Antibody recognition of an RNA polymerase alpha C-terminal domain

A surface that mixes charged and nonpolar side chains poses a chemical problem: a binder must cover the greasy parts without stripping water from charges it cannot pair. The target here, an RNA polymerase alpha subunit C-terminal domain-containing protein from Sphingobacterium, presents such a surface across helices and loops. All structures and outcomes below are a model's predictions, plausible but never measured.

Target sequence: MKEFEIDIYLEGVKTRINLRKMDYTSLRNLSLKLQRLLGDNRYIHELVLESDLFYFRQELSGKTVSALHKNGIITVADLMACSYGDLAAIGGLGNKSLSEISGFVKELGKWPIEF

Starting antibody Fv: VH: QVHLVQSGSELKKPGASVKVSCKASGYTLYIQFYKWVRQAPGQGLEWMGWINTKTGKPAYAQGFTGRFVFSLDTSVDTAFLEISSLKTEDTGIYYCATNVLERSSDSYDPYTIRPVWGRGTLVTVSS VL: QSVLTQPPSASGTPGQSVNISCSGSSSNIGSGYVYWYQQLPGTAPKLLIYRNDERPSGVPDRFSGSKSDTSASLAISGLRSEDEADYYCATREQGTSVVLFGGGTKLTVL

A model of the two together, with the target as the first chain:
Amino acid sequence: MKEFEIDIYLEGVKTRINLRKMDYTSLRNLSLKLQRLLGDNRYIHELVLESDLFYFRQELSGKTVSALHKNGIITVADLMACSYGDLAAIGGLGNKSLSEISGFVKELGKWPIEF
Amino acid sequence: QVHLVQSGSELKKPGASVKVSCKASGYTLYIQFYKWVRQAPGQGLEWMGWINTKTGKPAYAQGFTGRFVFSLDTSVDTAFLEISSLKTEDTGIYYCATNVLERSSDSYDPYTIRPVWGRGTLVTVSS
Amino acid sequence: QSVLTQPPSASGTPGQSVNISCSGSSSNIGSGYVYWYQQLPGTAPKLLIYRNDERPSGVPDRFSGSKSDTSASLAISGLRSEDEADYYCATREQGTSVVLFGGGTKLTVL
Repeated sequence: MKEFEIDIYLEGVKTRINLRKMDYTSLRNLSLKLQRLLGDNRYIHELVLESDLFYFRQELSGKTVSALHKNGIITVADLMACSYGDLAAIGGLGNKSLSEISGFVKELGKWPIEF
Repeated sequence: QVHLVQSGSELKKPGASVKVSCKASGYTLYIQFYKWVRQAPGQGLEWMGWINTKTGKPAYAQGFTGRFVFSLDTSVDTAFLEISSLKTEDTGIYYCATNVLERSSDSYDPYTIRPVWGRGTLVTVSS
Repeated sequence: QSVLTQPPSASGTPGQSVNISCSGSSSNIGSGYVYWYQQLPGTAPKLLIYRNDERPSGVPDRFSGSKSDTSASLAISGLRSEDEADYYCATREQGTSVVLFGGGTKLTVL
């Protein structure tokens, strides 16, 4: 049981967190934020790739996610397999949506490469 | 690494049909679109269109909306181009292409997007 | 239909620089990203430049791209004999899924 308990220190205040008591959505969000902060966790990257784009509402608007979903682009991995030109061509993605996607993908590693 | 393996050269007469295959080889492929490009002998590249692997819906460039059909067999990671009622002006090399998300050996960038082209399929239509 | 115009040929000597132009319109180059492809004799095209001026991994920095208004240019510095190939610009036609290719430029290294 200690395996999933961690001590967190913020400005000298200790808080113990039991990771097994967090729901899956909270664990996933924590993992994603740690990946961004630290920039070096291959296990976290695989979990992000399998994530439904719906879970990135801070980066991608509901309109953007809906348009992607309608075209069979459901997960981060599906999105990362598209070039910018592919995304510009599928309809329902205006310049604002494409800008959101470009910023999101850039934070995850690579810009989509056009054919 | 992922490769696109295209079917071999075809020699056909006007009025016949041809079906070109494009097989993605490699483990755990993330491919969203297959793209098709034609090149007539001694000429430049010509965009034909693409097919969405998730919806199965094709999109064709102007001039390719009639006798040209894109299709998929996702069970074997293969895209197809079928050309019916062949004409001599259909002679050329037909390329398939895609962007692939694949795992990198670089620990800093664990995944990469890489463009992949098939080697082309020569279709010759002559009397 | 819109057309991307390239010079049919270009030439240079080893070690020098060459530019290959690509002229389009507001509905293609003016509204979208430009891509460049290198095609060696008897081979499939290879992506050389994407999104106006970016290089894929493995493409040397002596290849560079630029875009201004409705025109694009591919610059090749330090020419080598292996650079002798056909070069194509490409961009998406605004409002469609259609990719336009330029007519191609045959580069000769003398």

Numbering is sequential along each chain. The target offers acidic Glu46, Asp78 and Asp86, a nonpolar patch at Leu49, Ala77, Met80 and Ala81, and a tail ending in Glu114 and Phe115. Each mutant is compared with the parent sequence, the best design up to that point.

The mutant with heavy-chain p.Tyr30Glu, p.Ala97Ile and p.Tyr111Val behaves in the model as a severely compromised binder. In the parent, Tyr30 rests on target Ala77, Ala97 on target Phe115, and Tyr111 on target His45 and Leu49. The mutant cannot be placed reliably, and no swap can be singled out.

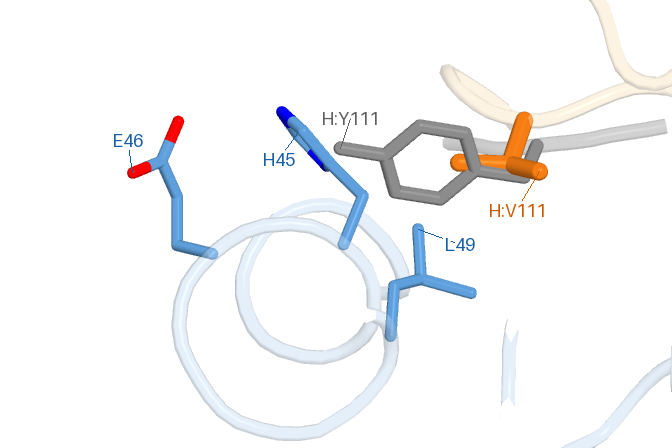
Heavy-chain p.Tyr111Val near target His45, Glu46 and Leu49, with the old side chain gray, the new one orange and target residues blue. In every panel, a dashed line is a polar contact in that particular model; the discussion ignores those that don't recur across predictions.

The model suggests that heavy-chain p.Gln32Leu leaves affinity far lower than before. This CDR-H1 glutamine hydrogen-bonds to the backbone of target Asn71 while lying against Ile73 and Cys82. Leucine is similar in size but lacks the amide, which probably explains why no dependable complex emerges.

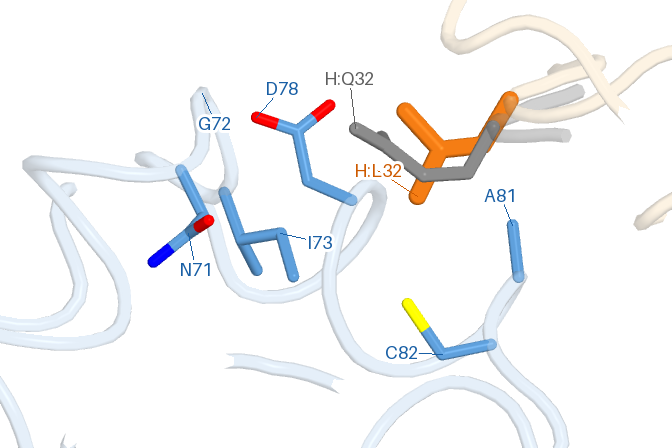
Heavy-chain p.Gln32Leu with target Asn71, Ile73 and Cys82.

For heavy-chain p.Lys35Thr, the predicted consequence for complex formation is a large loss. Lys35 forms a salt bridge with target Asp86 and touches target Phe115. The mutant's placement is uncertain, but short, neutral threonine would presumably leave that carboxylate without its partner.

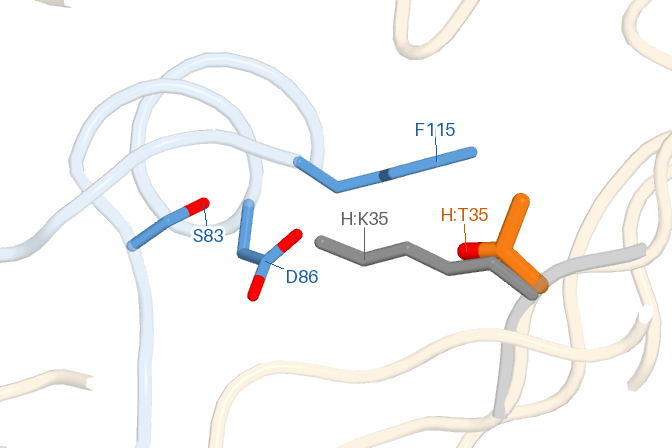
Heavy-chain p.Lys35Thr, overlaid on the parent's pose, with target Asp86 and Phe115.

Light-chain p.Arg92Asp amounts to a predicted setback. The CDR-L3 arginine only grazes target Gly85 and Ala89, so its contacts explain little, and the mutant's geometry is unresolved. An acid may be unwelcome so near target Asp86.

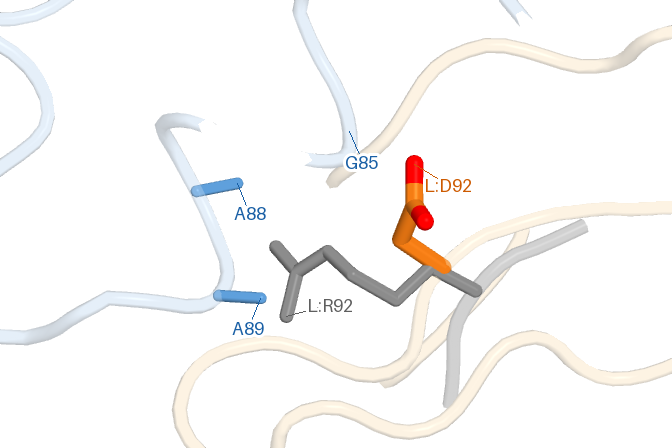
Light-chain p.Arg92Asp with target Gly85, Ala88 and Ala89.

For heavy-chain p.Thr28Asp and p.Ile113Val with light-chain p.Val98Ser, the model expects binding to fall. Of the original residues, only Ile113 in CDR-H3 has lasting contacts, with target Met80 and Pro112. Without a trustworthy mutant structure, the cause remains open.

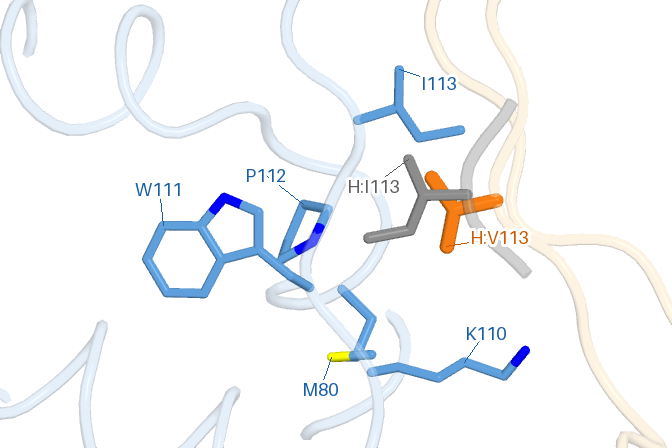
Heavy-chain p.Ile113Val with target Met80 and Pro112.

Should the binder carry heavy-chain p.Lys54Val, p.Leu101Arg and p.Ile113Leu, its predicted affinity will fall sharply. Valine cannot keep the Lys54 salt bridge to target Asp78, and arginine puts a charge where Leu101 covers target Ala77, Met80 and Ala81. Either could be costly, as could reshaping Ile113, but the model settles on no complex that would distinguish them.

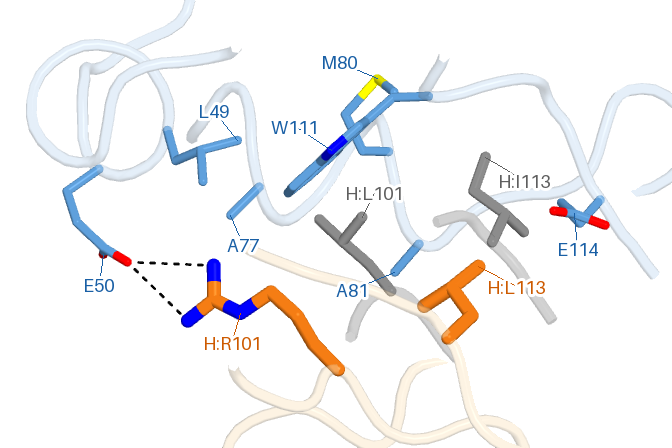
Heavy-chain p.Leu101Arg and p.Ile113Leu with target Ala77, Met80 and Ala81.

The mutant with heavy-chain p.Phe33Tyr, p.Ser107Pro and p.Ile113Thr is modelled as roughly equivalent to the parent, and is not kept. Tyr33 lies against target Asp86 as phenylalanine does, Pro107 gives up a faint touch on target Arg42, and Thr113 only brushes target Met80 and Trp111. Light-chain Arg51 gains a salt bridge to target Glu114, which may offset the looser packing.

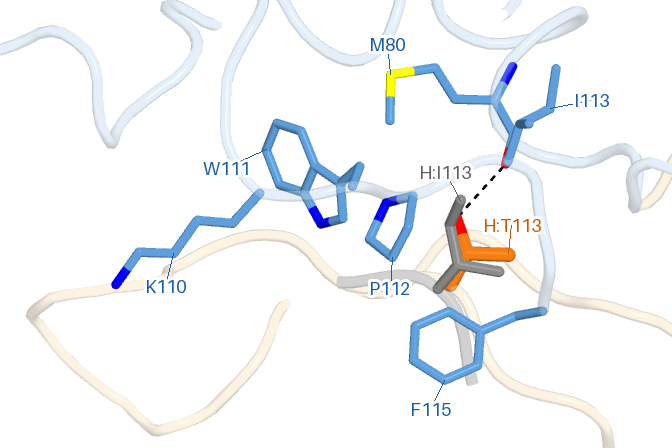
Heavy-chain p.Ile113Thr with target Met80, Trp111 and Pro112.

The model suggests that heavy-chain p.Arg103Pro leaves affinity far below the parent's. This CDR-H3 arginine forms a salt bridge with target Glu46. Proline removes the charge and constrains the backbone, and either effect could account for the lack of a well-defined complex.

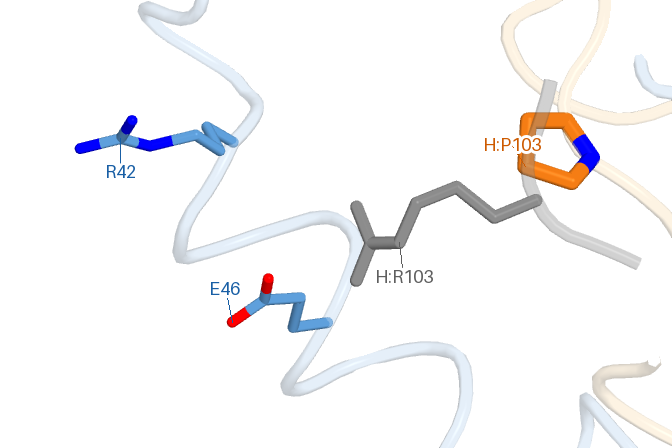
Heavy-chain p.Arg103Pro with target Arg42 and Glu46.

With heavy-chain p.Tyr111Thr, the computed consequence is little difference, and the parent stands. Threonine only skims target His45 and Leu49, which the ring covers in the parent. Heavy-chain Asp109 loses its salt bridge to target Lys110, while heavy-chain Gln32 gains contact with target Ala81. The ring therefore seems dispensable in this background.

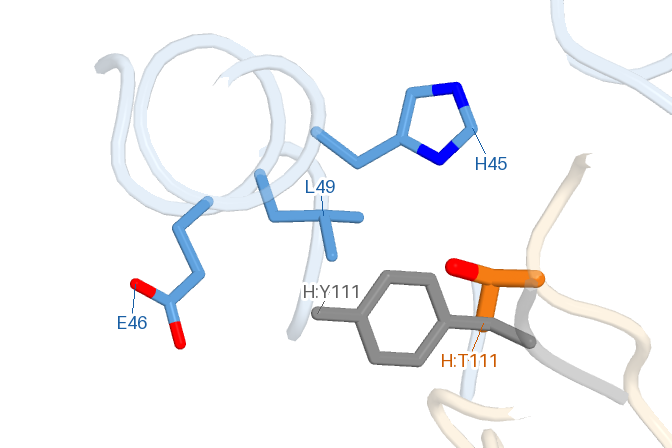
Heavy-chain p.Tyr111Thr with target His45, Glu46 and Leu49.

Heavy-chain p.Pro115Phe amounts to a predicted improvement and enters the parent sequence. This CDR-H3 proline touches target Ile113, whereas phenylalanine reaches target Glu114 and Phe115, plausibly covering the tail better. Elsewhere, heavy-chain Tyr30 gains a hydrogen bond to target Glu50 and heavy-chain Lys35 leaves target Phe115, so a wider resettling may contribute.

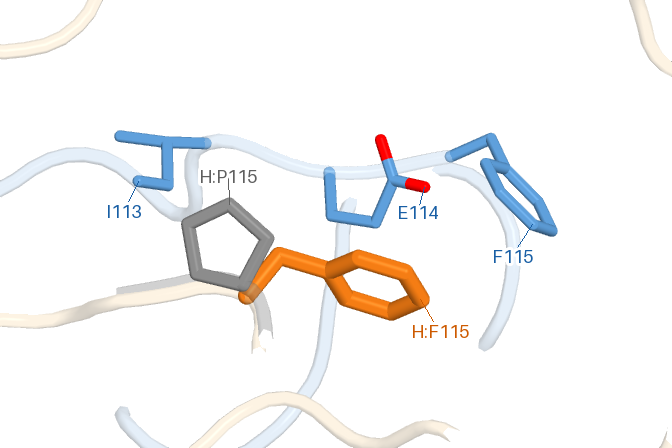
Heavy-chain p.Pro115Phe with target Ile113, Glu114 and Phe115.

For heavy-chain p.Lys54Asn, p.Leu101Met and p.Phe115Gln, the model expects binding to fall steeply. The swaps remove the charge facing target Asp78, alter the side chain over target Leu49, Ala77 and Met80, and replace the new ring at the tail with an amide. No reliable structure results, and their effects are inseparable.

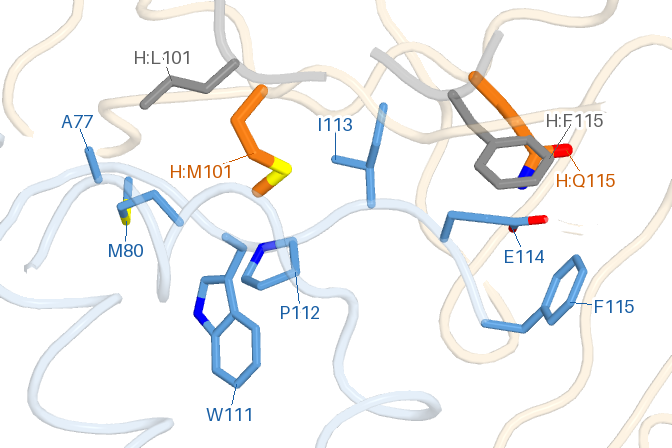
Heavy-chain p.Leu101Met and p.Phe115Gln, overlaid on the parent's pose, with target Ala77, Met80, Glu114 and Phe115.

Should the binder carry heavy-chain p.Phe33Ser with light-chain p.Arg51Pro and p.Val99Ala, its computed affinity will drop greatly. Phe33 now lies against target Cys82, Asp86 and Ile90, Arg51 against target Trp111, and Val99 against target Phe115. Each replacement is smaller, so lost packing is a reasonable guess, although the mutant cannot be positioned with confidence.

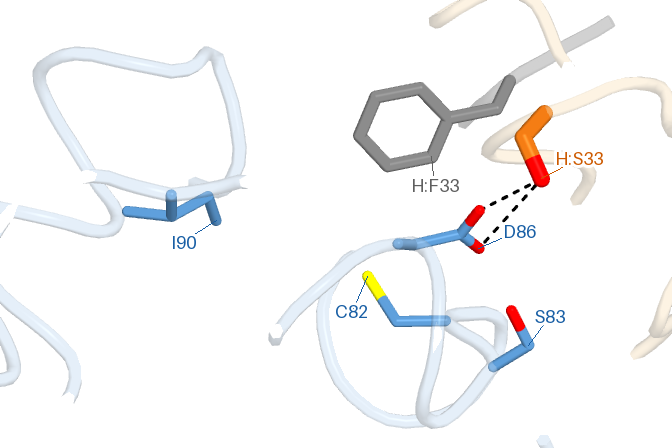
Heavy-chain p.Phe33Ser with target Cys82, Asp86 and Ile90.

The mutant with heavy-chain p.Lys54Glu, p.Tyr111Leu and p.Phe115Leu behaves as a much weaker binder in the prediction, with no settled complex. Glutamate would face target Asp78 with a like charge, and the leucines replace rings at target His45 and Leu49 and at the tail. Every mutant lacking Lys54 fares badly, but none changes it alone.

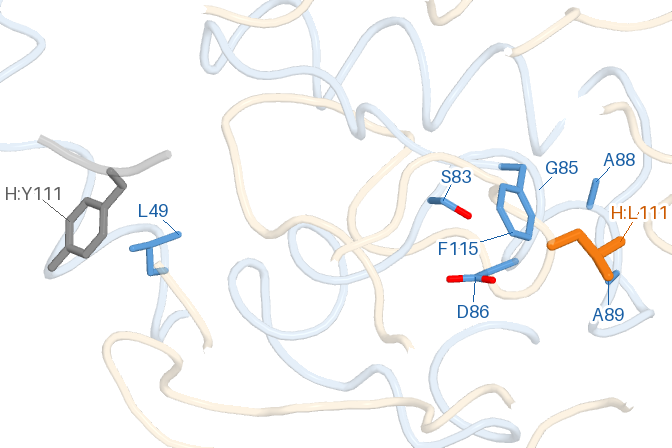
Heavy-chain p.Tyr111Leu, overlaid on the parent's pose, with target Leu49, Asp86 and Phe115 among the residues drawn.

The model suggests that heavy-chain p.Phe33Tyr on its own leaves affinity far lower, with the binding geometry in doubt. The same swap is tolerated in the earlier triple mutant, whose parent rests this ring only on target Asp86. With target Cys82 and Ile90 now against it too, there may be no room for a hydroxyl, though the earlier companion swaps could also have compensated.

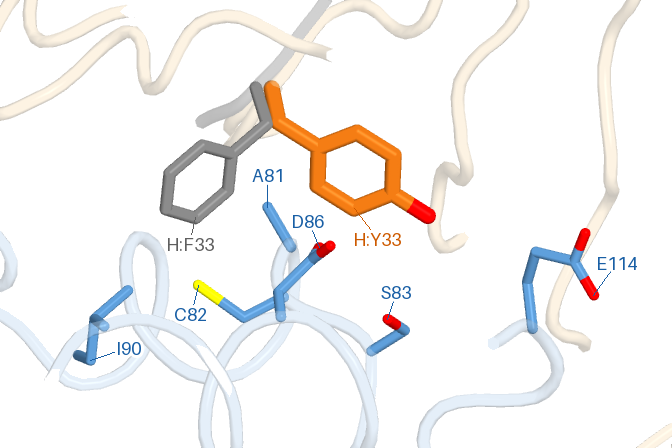
Heavy-chain p.Phe33Tyr, overlaid on the parent's pose, with target Cys82, Asp86 and Ile90.

For heavy-chain p.Tyr108Arg with light-chain p.Gly32Ser and p.Tyr35Asp, the predicted consequence is a gain, and all three join the parent sequence. Arg108 lightly touches target Pro112, where tyrosine has no lasting contact, and light-chain position 32 stays clear of the target. Asp35 gives up the tyrosine's contacts with target Glu114 and Phe115. These contacts do not explain the gain.

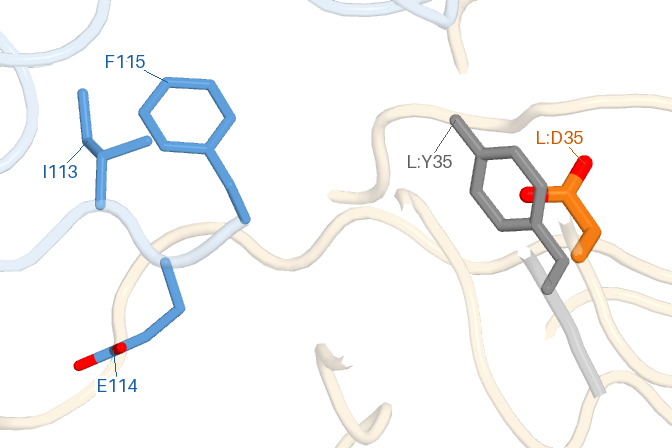
Light-chain p.Tyr35Asp with target Ile113, Glu114 and Phe115.

Heavy-chain p.Lys35Arg and p.Ser104Tyr with light-chain p.Tyr33Arg amount to a large predicted setback. Arg35 keeps the salt bridge to target Asp86 and adds contact with target Phe115, position 104 remains unengaged, and light-chain position 33 moves from target Tyr84 to Glu114. Despite small gains in CDR-H3, heavy-chain Trp50 loses target Ala89 and Ile90, and light-chain Arg92 loses Ala89. Loosening along this helix may outweigh the preserved charge pair.

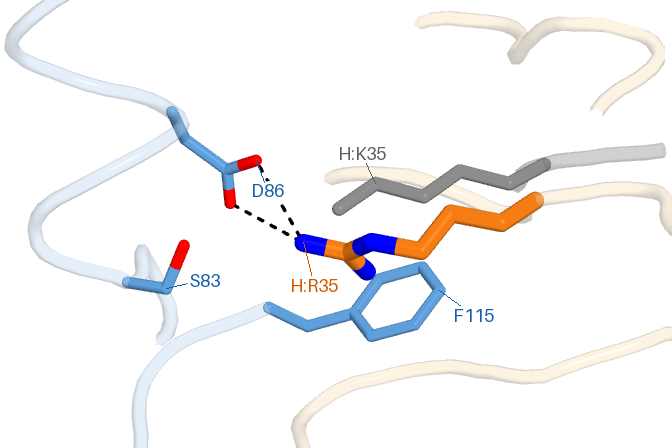
Heavy-chain p.Lys35Arg with target Ser83, Asp86 and Phe115.

For heavy-chain p.Ile113Thr with light-chain p.Glu93Asp and p.Ser97Gly, the model expects binding to rise, and all three are kept. Threonine trades contact with target Met80 for a hydrogen bond to the backbone of target Glu114, while heavy-chain Tyr111 gains one to target Glu46. Light-chain position 93 stays unengaged, and position 97 still grazes target Ala89. The new bonds are a plausible cause, but the threonine is never tested alone and makes no such bond in the earlier background.

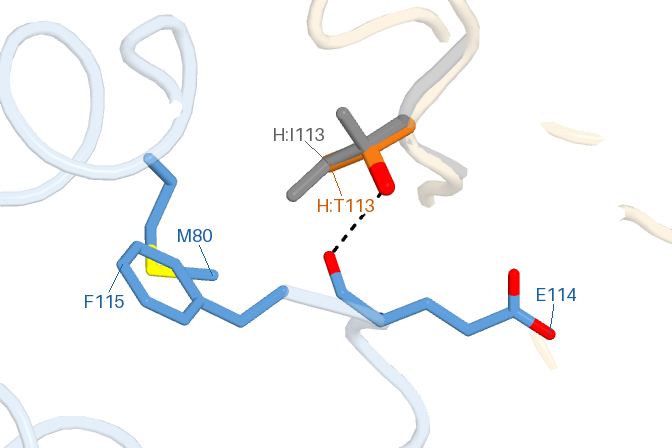
Heavy-chain p.Ile113Thr with target Met80, Glu114 and Phe115.

This mutant is the best design overall, predicted to bind far better than the start and with a confidently modelled interface. It carries heavy-chain p.Tyr108Arg, p.Ile113Thr and p.Pro115Phe, and light-chain p.Gly32Ser, p.Tyr35Asp, p.Glu93Asp and p.Ser97Gly.

Final sequence: VH: QVHLVQSGSELKKPGASVKVSCKASGYTLYIQFYKWVRQAPGQGLEWMGWINTKTGKPAYAQGFTGRFVFSLDTSVDTAFLEISSLKTEDTGIYYCATNVLERSSDSRDPYTTRFVWGRGTLVTVSS VL: QSVLTQPPSASGTPGQSVNISCSGSSSNIGSSYVDWYQQLPGTAPKLLIYRNDERPSGVPDRFSGSKSDTSASLAISGLRSEDEADYYCATRDQGTGVVLFGGGTKLTVL

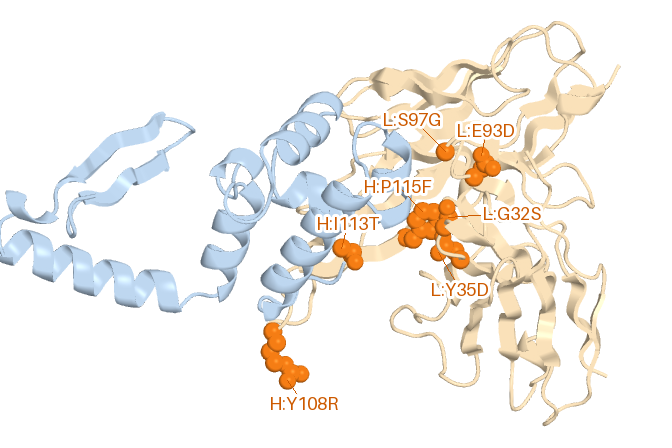
The whole final complex, with the target pale blue, the binder pale orange and side chains that differ from the start as orange spheres.

The predictions favor positive charges opposite the target's aspartates. Heavy-chain Lys35 and light-chain Arg92 both pair with target Asp86 in the final complex, and heavy-chain Lys54 pairs with target Asp78, though the evidence for Lys54 comes only from combined swaps. The backbone of target Asn71 calls for hydrogen-bonding side chains, supplied by heavy-chain Gln32 and Asn52.

Between these polar anchors, the model favors heavy-chain Phe33 and Trp50 against target Asp86 and Ile90, and heavy-chain Leu101 over the nonpolar patch around target Met80. Near the tail it favors phenylalanine at heavy-chain 115, although that ring's direct contacts do not persist in the final complex, and more tentatively threonine at heavy-chain 113.

The predictions argue against a nonpolar residue at heavy-chain 32, a short neutral one at heavy-chain 35, an acid at light-chain 92, and a hydroxyl on heavy-chain Phe33 once its packing tightens. Proline at heavy-chain 103 is also disfavored, even though the arginine there ends up near the like charge of target Arg42.